# Shaping a minibinder against a Vibrio relaxase domain

## The starting design and how it sits

The starting design is a helical minibinder of 68 residues, modelled against a relaxase/mobilization nuclease domain-containing protein from Vibrio. Every structure and every verdict on binding here comes from prediction, and none has been measured.

Target sequence, possibly one domain of the protein: MIVKFFKGDHTSVNNGLEYLEGGTKTRKVAPTLLSGNPDTTRELLKQSSRFSKAYTYGCLSFEEANIPTKQKQELMESFEKTLMTGFEPDQYDIVWIEHRDKDRLELNFHVVNMDLRTGKALTPYVHTRDVKRIDMWKSIANDTYGFSDPNDPLKARTFTLGDNSKPRR

Starting binder: MKEIEKMANNPDVDLDDIYEAAYDYFMGKLKKELSGEERKELWRELNKALDLLQKVAIKRKKEREKKQ

The predicted pose of the binder on its target:
Amino acid sequence: MIVKFFKGDHTSVNNGLEYLEGGTKTRKVAPTLLSGNPDTTRELLKQSSRFSKAYTYGCLSFEEANIPTKQKQELMESFEKTLMTGFEPDQYDIVWIEHRDKDRLELNFHVVNMDLRTGKALTPYVHTRDVKRIDMWKSIANDTYGFSDPNDPLKARTFTLGDNSKPRR
Amino acid sequence: MKEIEKMANNPDVDLDDIYEAAYDYFMGKLKKELSGEERKELWRELNKALDLLQKVAIKRKKEREKKQ
Repeated sequence: MIVKFFKGDHTSVNNGLEYLEGGTKTRKVAPTLLSGNPDTTRELLKQSSRFSKAYTYGCLSFEEANIPTKQKQELMESFEKTLMTGFEPDQYDIVWIEHRDKDRLELNFHVVNMDLRTGKALTPYVHTRDVKRIDMWKSIANDTYGFSDPNDPLKARTFTLGDNSKPRR
Repeated sequence: MKEIEKMANNPDVDLDDIYEAAYDYFMGKLKKELSGEERKELWRELNKALDLLQKVAIKRKKEREKKQ
């Protein structure tokens, strides 16, 4: 499993969430809302639109086609603690959406870049600040659950350097 | 793990140093061959460390806000 943060097209504040909900393309397996309320998220994005980036989004990307629902819940809970460190659950809005249309599991997350208590900007991920914490979490999760990691240089053949590295990008 | 807990309870220890100690601890554990029980314990330790770091981050944020 690898962690990805999407750059996305931020010209519209709804672009990230619309992509995760399926956008306009036909999918073999429809996206599944696992957690959160997209209607609430859209309302909050109207407020966060004043920031340079209104949201942060990405996924837990698996080589496995699926995993048990209990494991999804455990991973999402633990990853959310890892990502949202220093913020209590009532300070942020997060949505989780599952994709399986590529015969691989993706657990997608979407965070509004606003602290709900203060109305100030919230930045869940800054690469230079946070990459080690995210990499630590991913490495332990993969070992514990036995997930395949195609980017692990110890367990896989050599990969192309640069943009194929872990959760940054 | 006891070192991470000790650091988390010391208000003079920088939060970045606690994160660095956690990274070194967990990545060091993964370099070893682990039994199934050791893997389960490592996952529990990770989530305990995440809870501790969360508490420290929140506490220091509240203390900064009180001084403003």

The binder meets the target with its second and third helices. Helix 2 follows the target helix running from Lys132 to Asp143. Helix 3 lies across that helix and another carrying the target's Ser78, Lys81 and Thr82, then reaches the target loop from Thr85 to Glu88. Each round mutates the best design so far, called the parent, and is judged against it.

## Round 1: Tyr23Trp/Ile58Leu/Lys61Leu

What comes of making Tyr23Trp/Ile58Leu/Lys61Leu in the starting design?

Result: The calculation strongly disfavors it, and the parent stays. Trp23 keeps the tyrosine's contacts with target Lys132 and Met136 and adds Asp135, while Leu58 meets target Gly86 and Glu88 as isoleucine did. Leu61 cannot form lysine's salt bridge to target Asp115, and binder Tyr19 loses its hydrogen bond to target Thr85. Those losses may matter, but no mutation can be singled out.

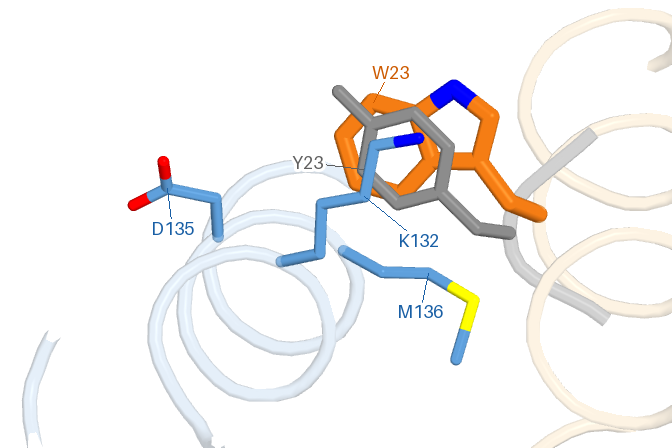
Tyr23Trp beside target Lys132, Asp135 and Met136, with the old side chain gray, the new one orange and target residues blue. Dashes in these pictures mark polar contacts in a single prediction; the text counts only contacts that most of the models share.

## Round 2: Phe26Leu/Leu34Trp/Asp51Asn

How does the binder fare with Phe26Leu/Leu34Trp/Asp51Asn?

Result: Binding is predicted to be badly impaired, and the variant cannot be placed reliably. In the parent, Phe26 covers target Met136 and Ile140, loop residue Leu34 grazes target Asp143, and Asp51 pairs with target Lys81. A smaller hydrophobe, a bulkier loop and a lost charge arrive together, so the cause stays open.

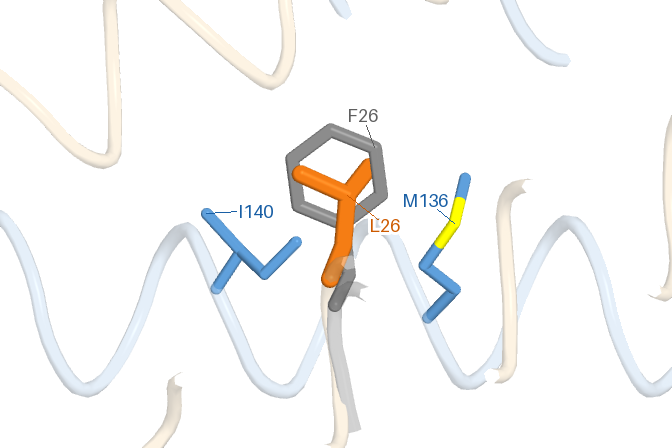
Phe26Leu with target Met136 and Ile140.

## Round 3: Leu53Lys

What does Leu53Lys, in helix 3, do by itself?

Result: It is heavily disfavored by the calculation, with no trustworthy pose. Leu53 only brushes target Thr85, so its contacts do not explain the loss. Perhaps leucine supports the binder's own fold, or a charge is hard to accommodate here.

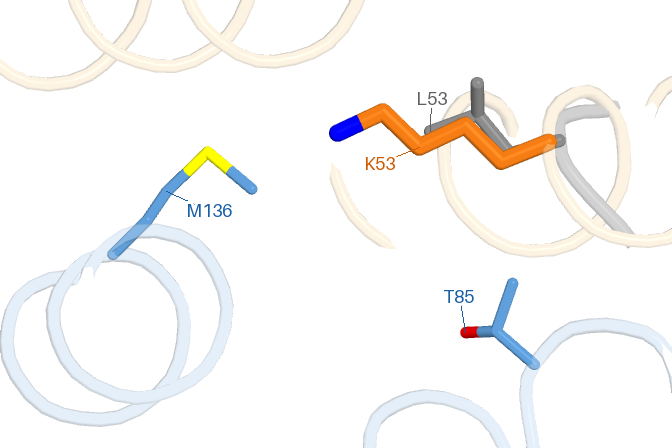
Leu53Lys with target Thr85 and Met136.

## Round 4: Leu30Pro/Leu50Lys/Gln54Ala

Where does Leu30Pro/Leu50Lys/Gln54Ala leave the design?

Result: The calculation strongly disfavors it and finds no dependable placement. In the parent, Leu30 rests on target Ser139, Ile140 and Asp143, Leu50 meets target Thr82, and Gln54 hydrogen-bonds to the target backbone at Gly86 and Phe87. Proline can break a helix, lysine puts charge in a nonpolar position, and alanine has no side chain for hydrogen bonding. Any of these could contribute.

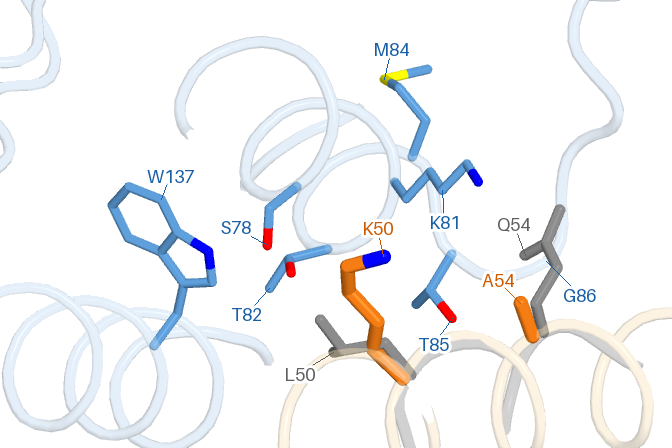
Leu50Lys and Gln54Ala near target Lys81, Thr82, Thr85 and Gly86.

## Round 5: Arg39Ile

What follows from Arg39Ile, early in helix 3?

Result: This mutation is predicted to impair binding severely. Arg39 lies against target Asp143 and forms a salt bridge with it, whereas Ile39 touches target Thr144 instead. The likely lesson is that a short hydrophobe cannot replace a long, positive side chain opposite this acid.

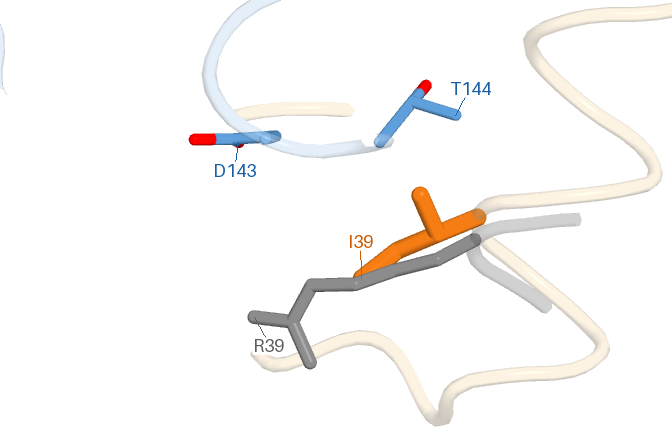
Arg39Ile with target Asp143 and Thr144.

## Round 6: Glu20Ala/Leu30Lys/Leu42Ala

How is Glu20Ala/Leu30Lys/Leu42Ala judged?

Result: It is disfavored by a wide margin in the calculation. Ala20 gives up the salt bridge to target Lys132. Lys30 keeps target Ser139 and Asp143 but leaves Ile140, which Ala42 now scarcely reaches. Binder Arg39 also trades its salt bridge for a backbone hydrogen bond with target Thr144. Uncovering the hydrophobic Ile140 is a plausible cost, though entangled with the lost ion pairs.

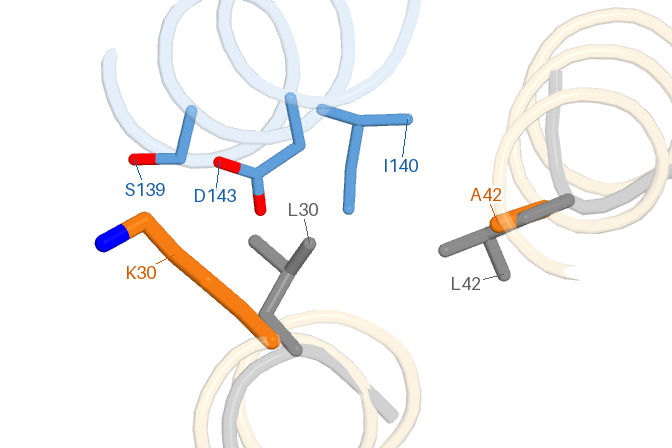
Leu30Lys and Leu42Ala with target Ser139, Ile140 and Asp143.

## Round 7: Glu20Gln

What happens with Glu20Gln, in helix 2?

Result: Predicted binding is essentially unchanged, and the parent is kept. The salt bridge to target Lys132 becomes a hydrogen bond, and binder Arg39 gains one to the backbone of target Asp143. A neutral polar partner seems to serve this lysine about as well as an acid.

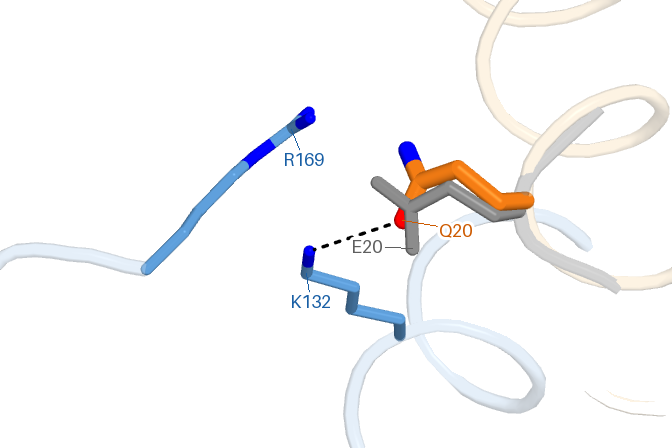
Glu20Gln with target Lys132 and Arg169.

## Round 8: Gln54Val

What does the calculation make of Gln54Val?

Result: The mutation is disfavored. Val54 still touches target Thr85 but loses glutamine's hydrogen bonds to the backbone of target Gly86 and Phe87. Gains elsewhere, including a hydrogen bond from binder Trp43 to target Tyr145, do not compensate. The loop's backbone appears to need a polar partner.

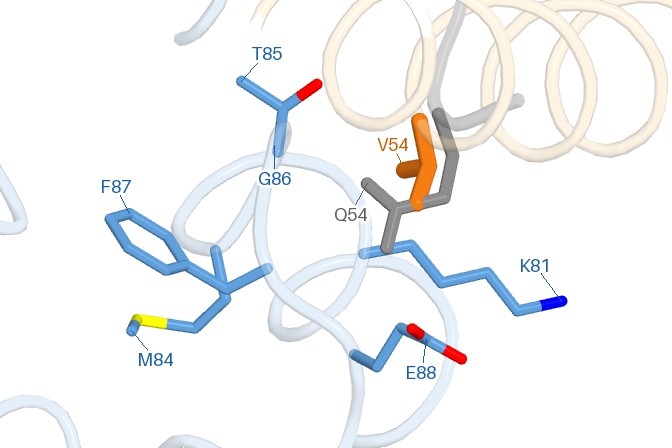
Gln54Val beside target Thr85, Gly86, Phe87 and Glu88.

## Round 9: Gln54Ser

And what does it make of Gln54Ser?

Result: The mutation is favored, and this variant becomes the parent. Ser54 retains the contact with target Thr85 and the hydrogen bond to the Gly86 backbone, giving up the one to Phe87. Binder Leu50 now reaches target Arg133 and binder Lys62 pairs with target Glu88, while binder Asp51 lets go of target Lys81. A small hydroxyl side chain may let the helix settle more comfortably while still satisfying the loop.

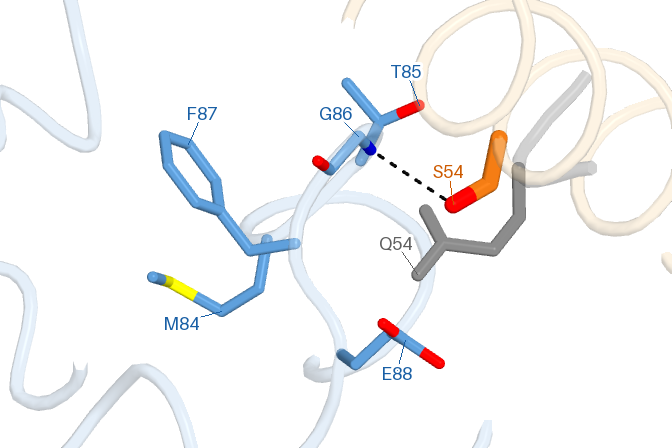
Gln54Ser beside target Thr85, Gly86, Phe87 and Glu88.

## Round 10: Leu42Glu/Trp43Tyr/Ala57Ser

How does the Ser54 parent respond to Leu42Glu/Trp43Tyr/Ala57Ser?

Result: A large impairment of binding is predicted, and no reliable pose emerges. The parent's Trp43 sits among target Ser78, Trp137, Ile140, Ala141, Thr144 and Tyr145, with Leu42 against Ile140. Tyrosine may underfill that site, and glutamate brings charge to a hydrophobic surface. Ala57 only skims target Gly86, but the effects cannot be separated.

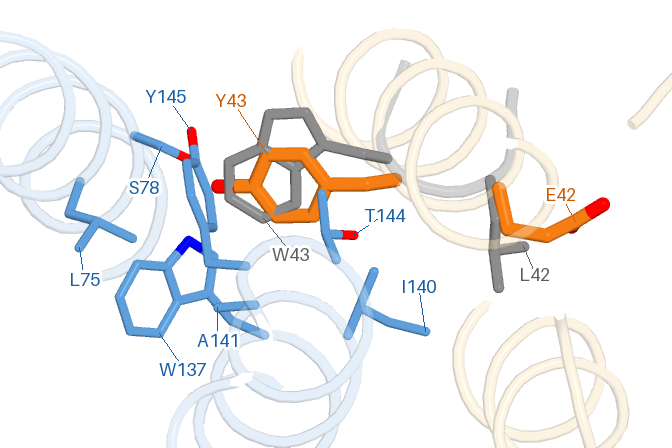
Trp43Tyr and Leu42Glu, laid onto the parent's pose, among target Ser78, Trp137, Ile140 and Tyr145.

## Round 11: Lys61Arg

What is the effect of Lys61Arg, late in helix 3?

Result: The calculation has no real preference, so lysine stays. In this parent, Lys61 only lightly contacts target Phe87, Gln91 and Asp115. Arg61 lies against Phe87 and hydrogen-bonds to the target's Gly86 backbone, showing that added contacts need not improve a prediction.

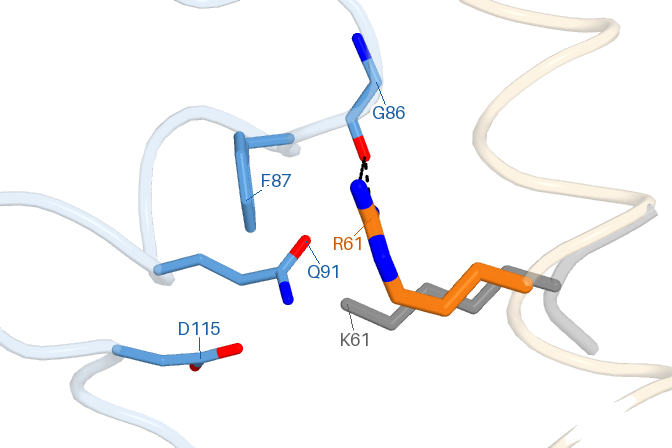
Lys61Arg with target Gly86, Phe87, Gln91 and Asp115.

## Round 12: Leu46Asn

What does Leu46Asn bring to helix 3?

Result: It is predicted to impair binding greatly. Leu46 spans target Met136, Trp137 and Ile140, while Asn46 keeps only Ile140. Its binder neighbors suffer too, with Leu42 leaving target Ile140 and Trp43 leaving target Trp137. A polar amide probably suits this greasy patch poorly and loosens the surrounding packing.

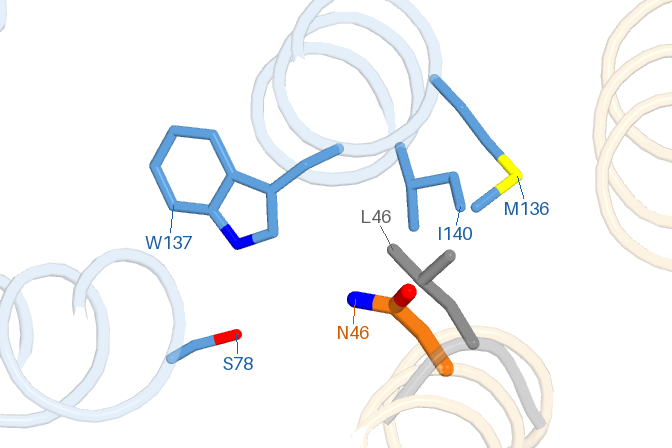
Leu46Asn with target Ser78, Met136, Trp137 and Ile140.

## Round 13: Arg39Leu/Leu50Lys/Leu53His

How does Arg39Leu/Leu50Lys/Leu53His compare with the parent?

Result: It is strongly disfavored by the calculation, and the binder sits differently. Leu39 leaves target Asp143 for Leu116 and Arg117. Lys50 leaves target Thr82 and Arg133 and just grazes target Gln47, while His53 finds no lasting partner. Losing Arg39 was costly by itself in round 5, but the share of each mutation here is unknown.

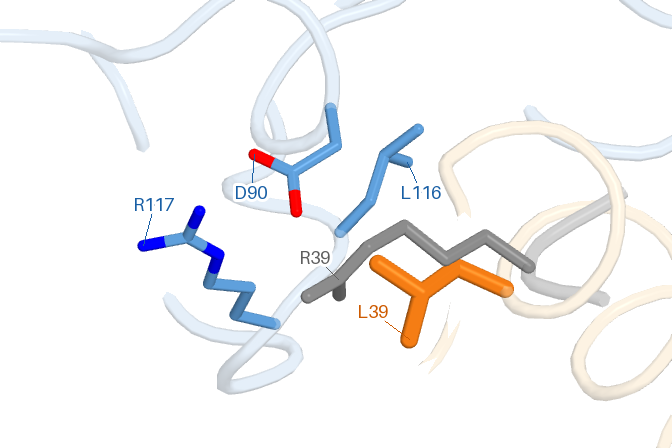
Arg39Leu near target Asp90, Leu116 and Arg117, with the parent laid onto the variant's pose.

## Round 14: Ser54Ile

What comes of Ser54Ile?

Result: Predicted binding is sharply impaired. Ile54 contacts target Lys81 and Thr85 but cannot make serine's hydrogen bond to the target's Gly86 backbone. Binder Trp43, Leu46 and Leu50 also lose touch with target Ile140, Met136 and Arg133, respectively. As with valine, a branched nonpolar side chain seems ill suited to this loop.

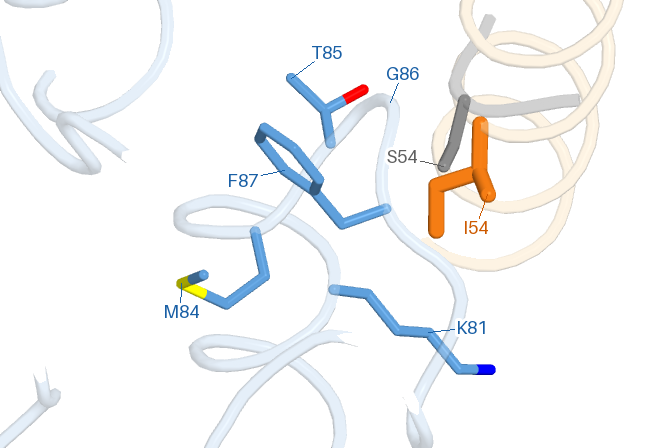
Ser54Ile near target Lys81, Thr85, Gly86 and Phe87.

## Round 15: Tyr19Phe/Leu50Ile/Ala57Ile

Where does Tyr19Phe/Leu50Ile/Ala57Ile take the design?

Result: The combination is predicted to improve binding, and all three mutations join Ser54 in the new parent. Phe19 gives up the hydrogen bond to target Thr85 but lies along both Lys132 and Arg133. Ile50 adds target Lys81 to Thr82 and Arg133, and Ile57 rests on target Thr85 and Gly86, where alanine hardly reached. Broader nonpolar contact, including with the carbon stems of lysine and arginine, may outweigh lost polar bonds, though no single mutation can take the credit.

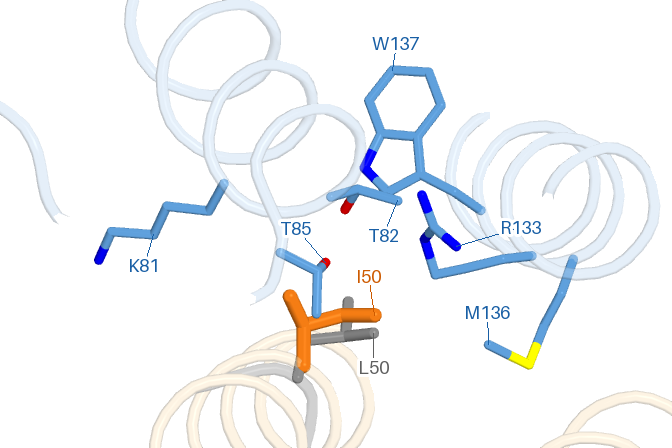
Leu50Ile among target Lys81, Thr82, Thr85 and Arg133.

## Round 16: Lys40Arg

What does Lys40Arg do to this parent?

Result: The calculation is indifferent, and the mutation is not kept. Neither side chain makes lasting contact with the target, and the charge is preserved, so there is presumably little to change.

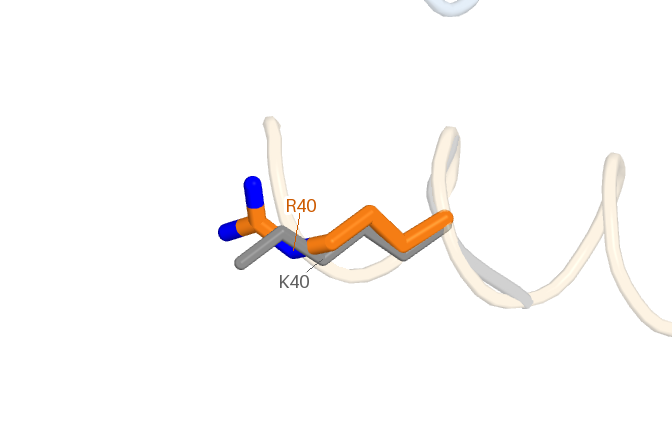
Lys40Arg, with no target residue near enough to draw.

## Round 17: Phe26Gly

How does helix 2 take Phe26Gly?

Result: Binding is predicted to be impaired. The ring that covered target Met136 and Ile140 is gone, leaving only a faint contact with Ile140, and binder Ile57 slips from target Thr85. Lost hydrophobic cover is the likely cause, and glycine may also destabilize the helix.

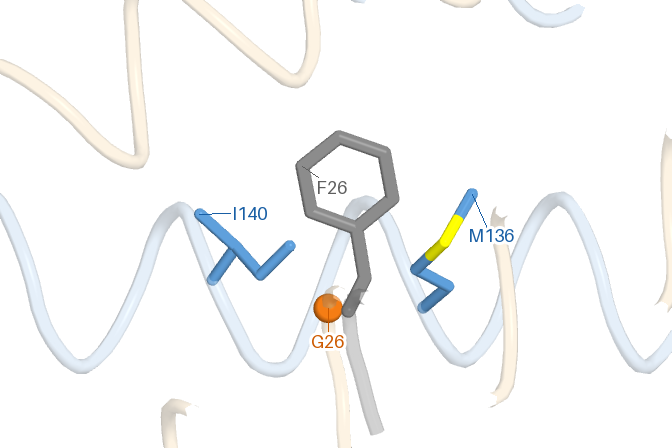
Phe26Gly with target Met136 and Ile140.

## Round 18: Leu15Val/Glu20Gln/Lys61Arg

What is the verdict on Leu15Val/Glu20Gln/Lys61Arg?

Result: The variant is neither favored nor disfavored by the calculation, so the parent stands. Position 15 stays clear of the target, and Gln20 again replaces the salt bridge to target Lys132 with a hydrogen bond. Arg61 bonds to the target's Gly86 backbone, as Lys61 already does in this parent. This agrees with rounds 7 and 11.

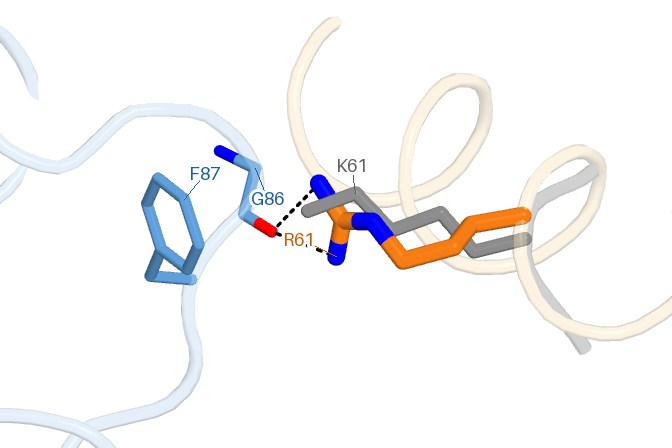
Lys61Arg with target Gly86 and Phe87.

## Round 19: Glu3Arg/Ala22Met/Lys67Arg

What changes with Glu3Arg/Ala22Met/Lys67Arg?

Result: Predicted binding stays about level, and the parent is retained. Binder positions 3 and 67 do not engage the target, and Met22 only brushes target Met136, as alanine did. Some packing by binder Leu46, Ile50 and Ile57 drops away without an evident cost.

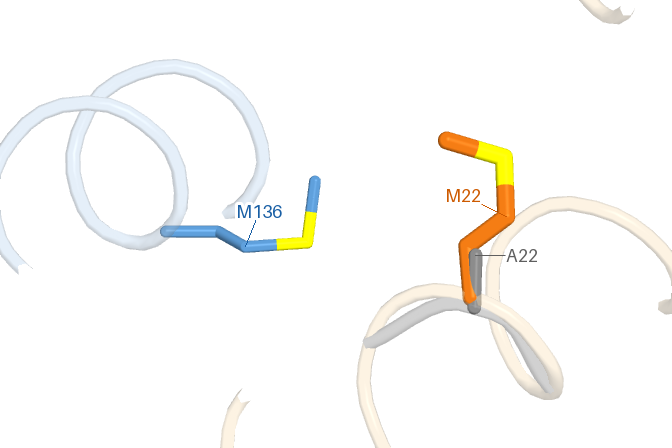
Ala22Met with target Met136.

## What the predictions favor against this target

The best design is the round 15 variant, carrying Tyr19Phe/Leu50Ile/Gln54Ser/Ala57Ile. The calculation strongly favors it over the start and models its interface with confidence.

Final binder: MKEIEKMANNPDVDLDDIFEAAYDYFMGKLKKELSGEERKELWRELNKAIDLLSKVIIKRKKEREKKQ

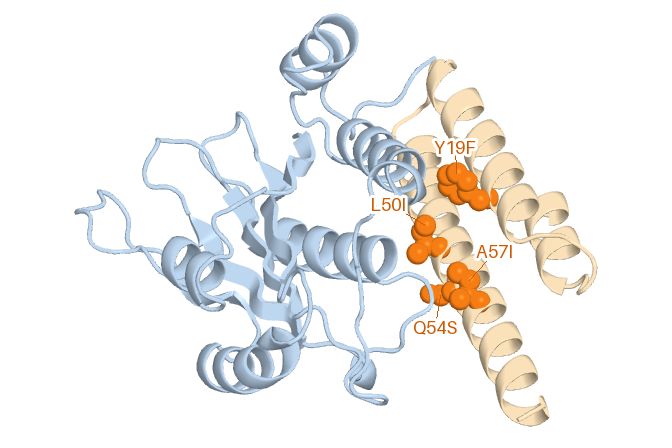
The final complex, with the target pale blue, the binder pale orange and side chains that differ from the start as orange spheres.

The predictions favor a hydrophobic center over target Met136, Trp137 and Ile140, supplied by binder Phe26, Leu30, Leu42, Trp43 and Leu46. Single mutations support a nonpolar side chain at 46 and bulk at 26, while the case for the others rests on contacts and combined mutations. Binder Phe19, Ile50 and Ile57 are favored as a set that extends this surface.

Around that center, the predictions favor well-placed polar groups: binder Arg39 opposite target Asp143, and the small Ser54 bonded to the target's Gly86 backbone. Glutamate or glutamine serves at binder position 20, facing target Lys132, and lysine or arginine serves at 61.

What they disfavor is shrinking the hydrophobic center or making it polar, putting isoleucine in place of Arg39, using valine or isoleucine at 54, and placing lysine at 53, however slight that position's contact with the target looks.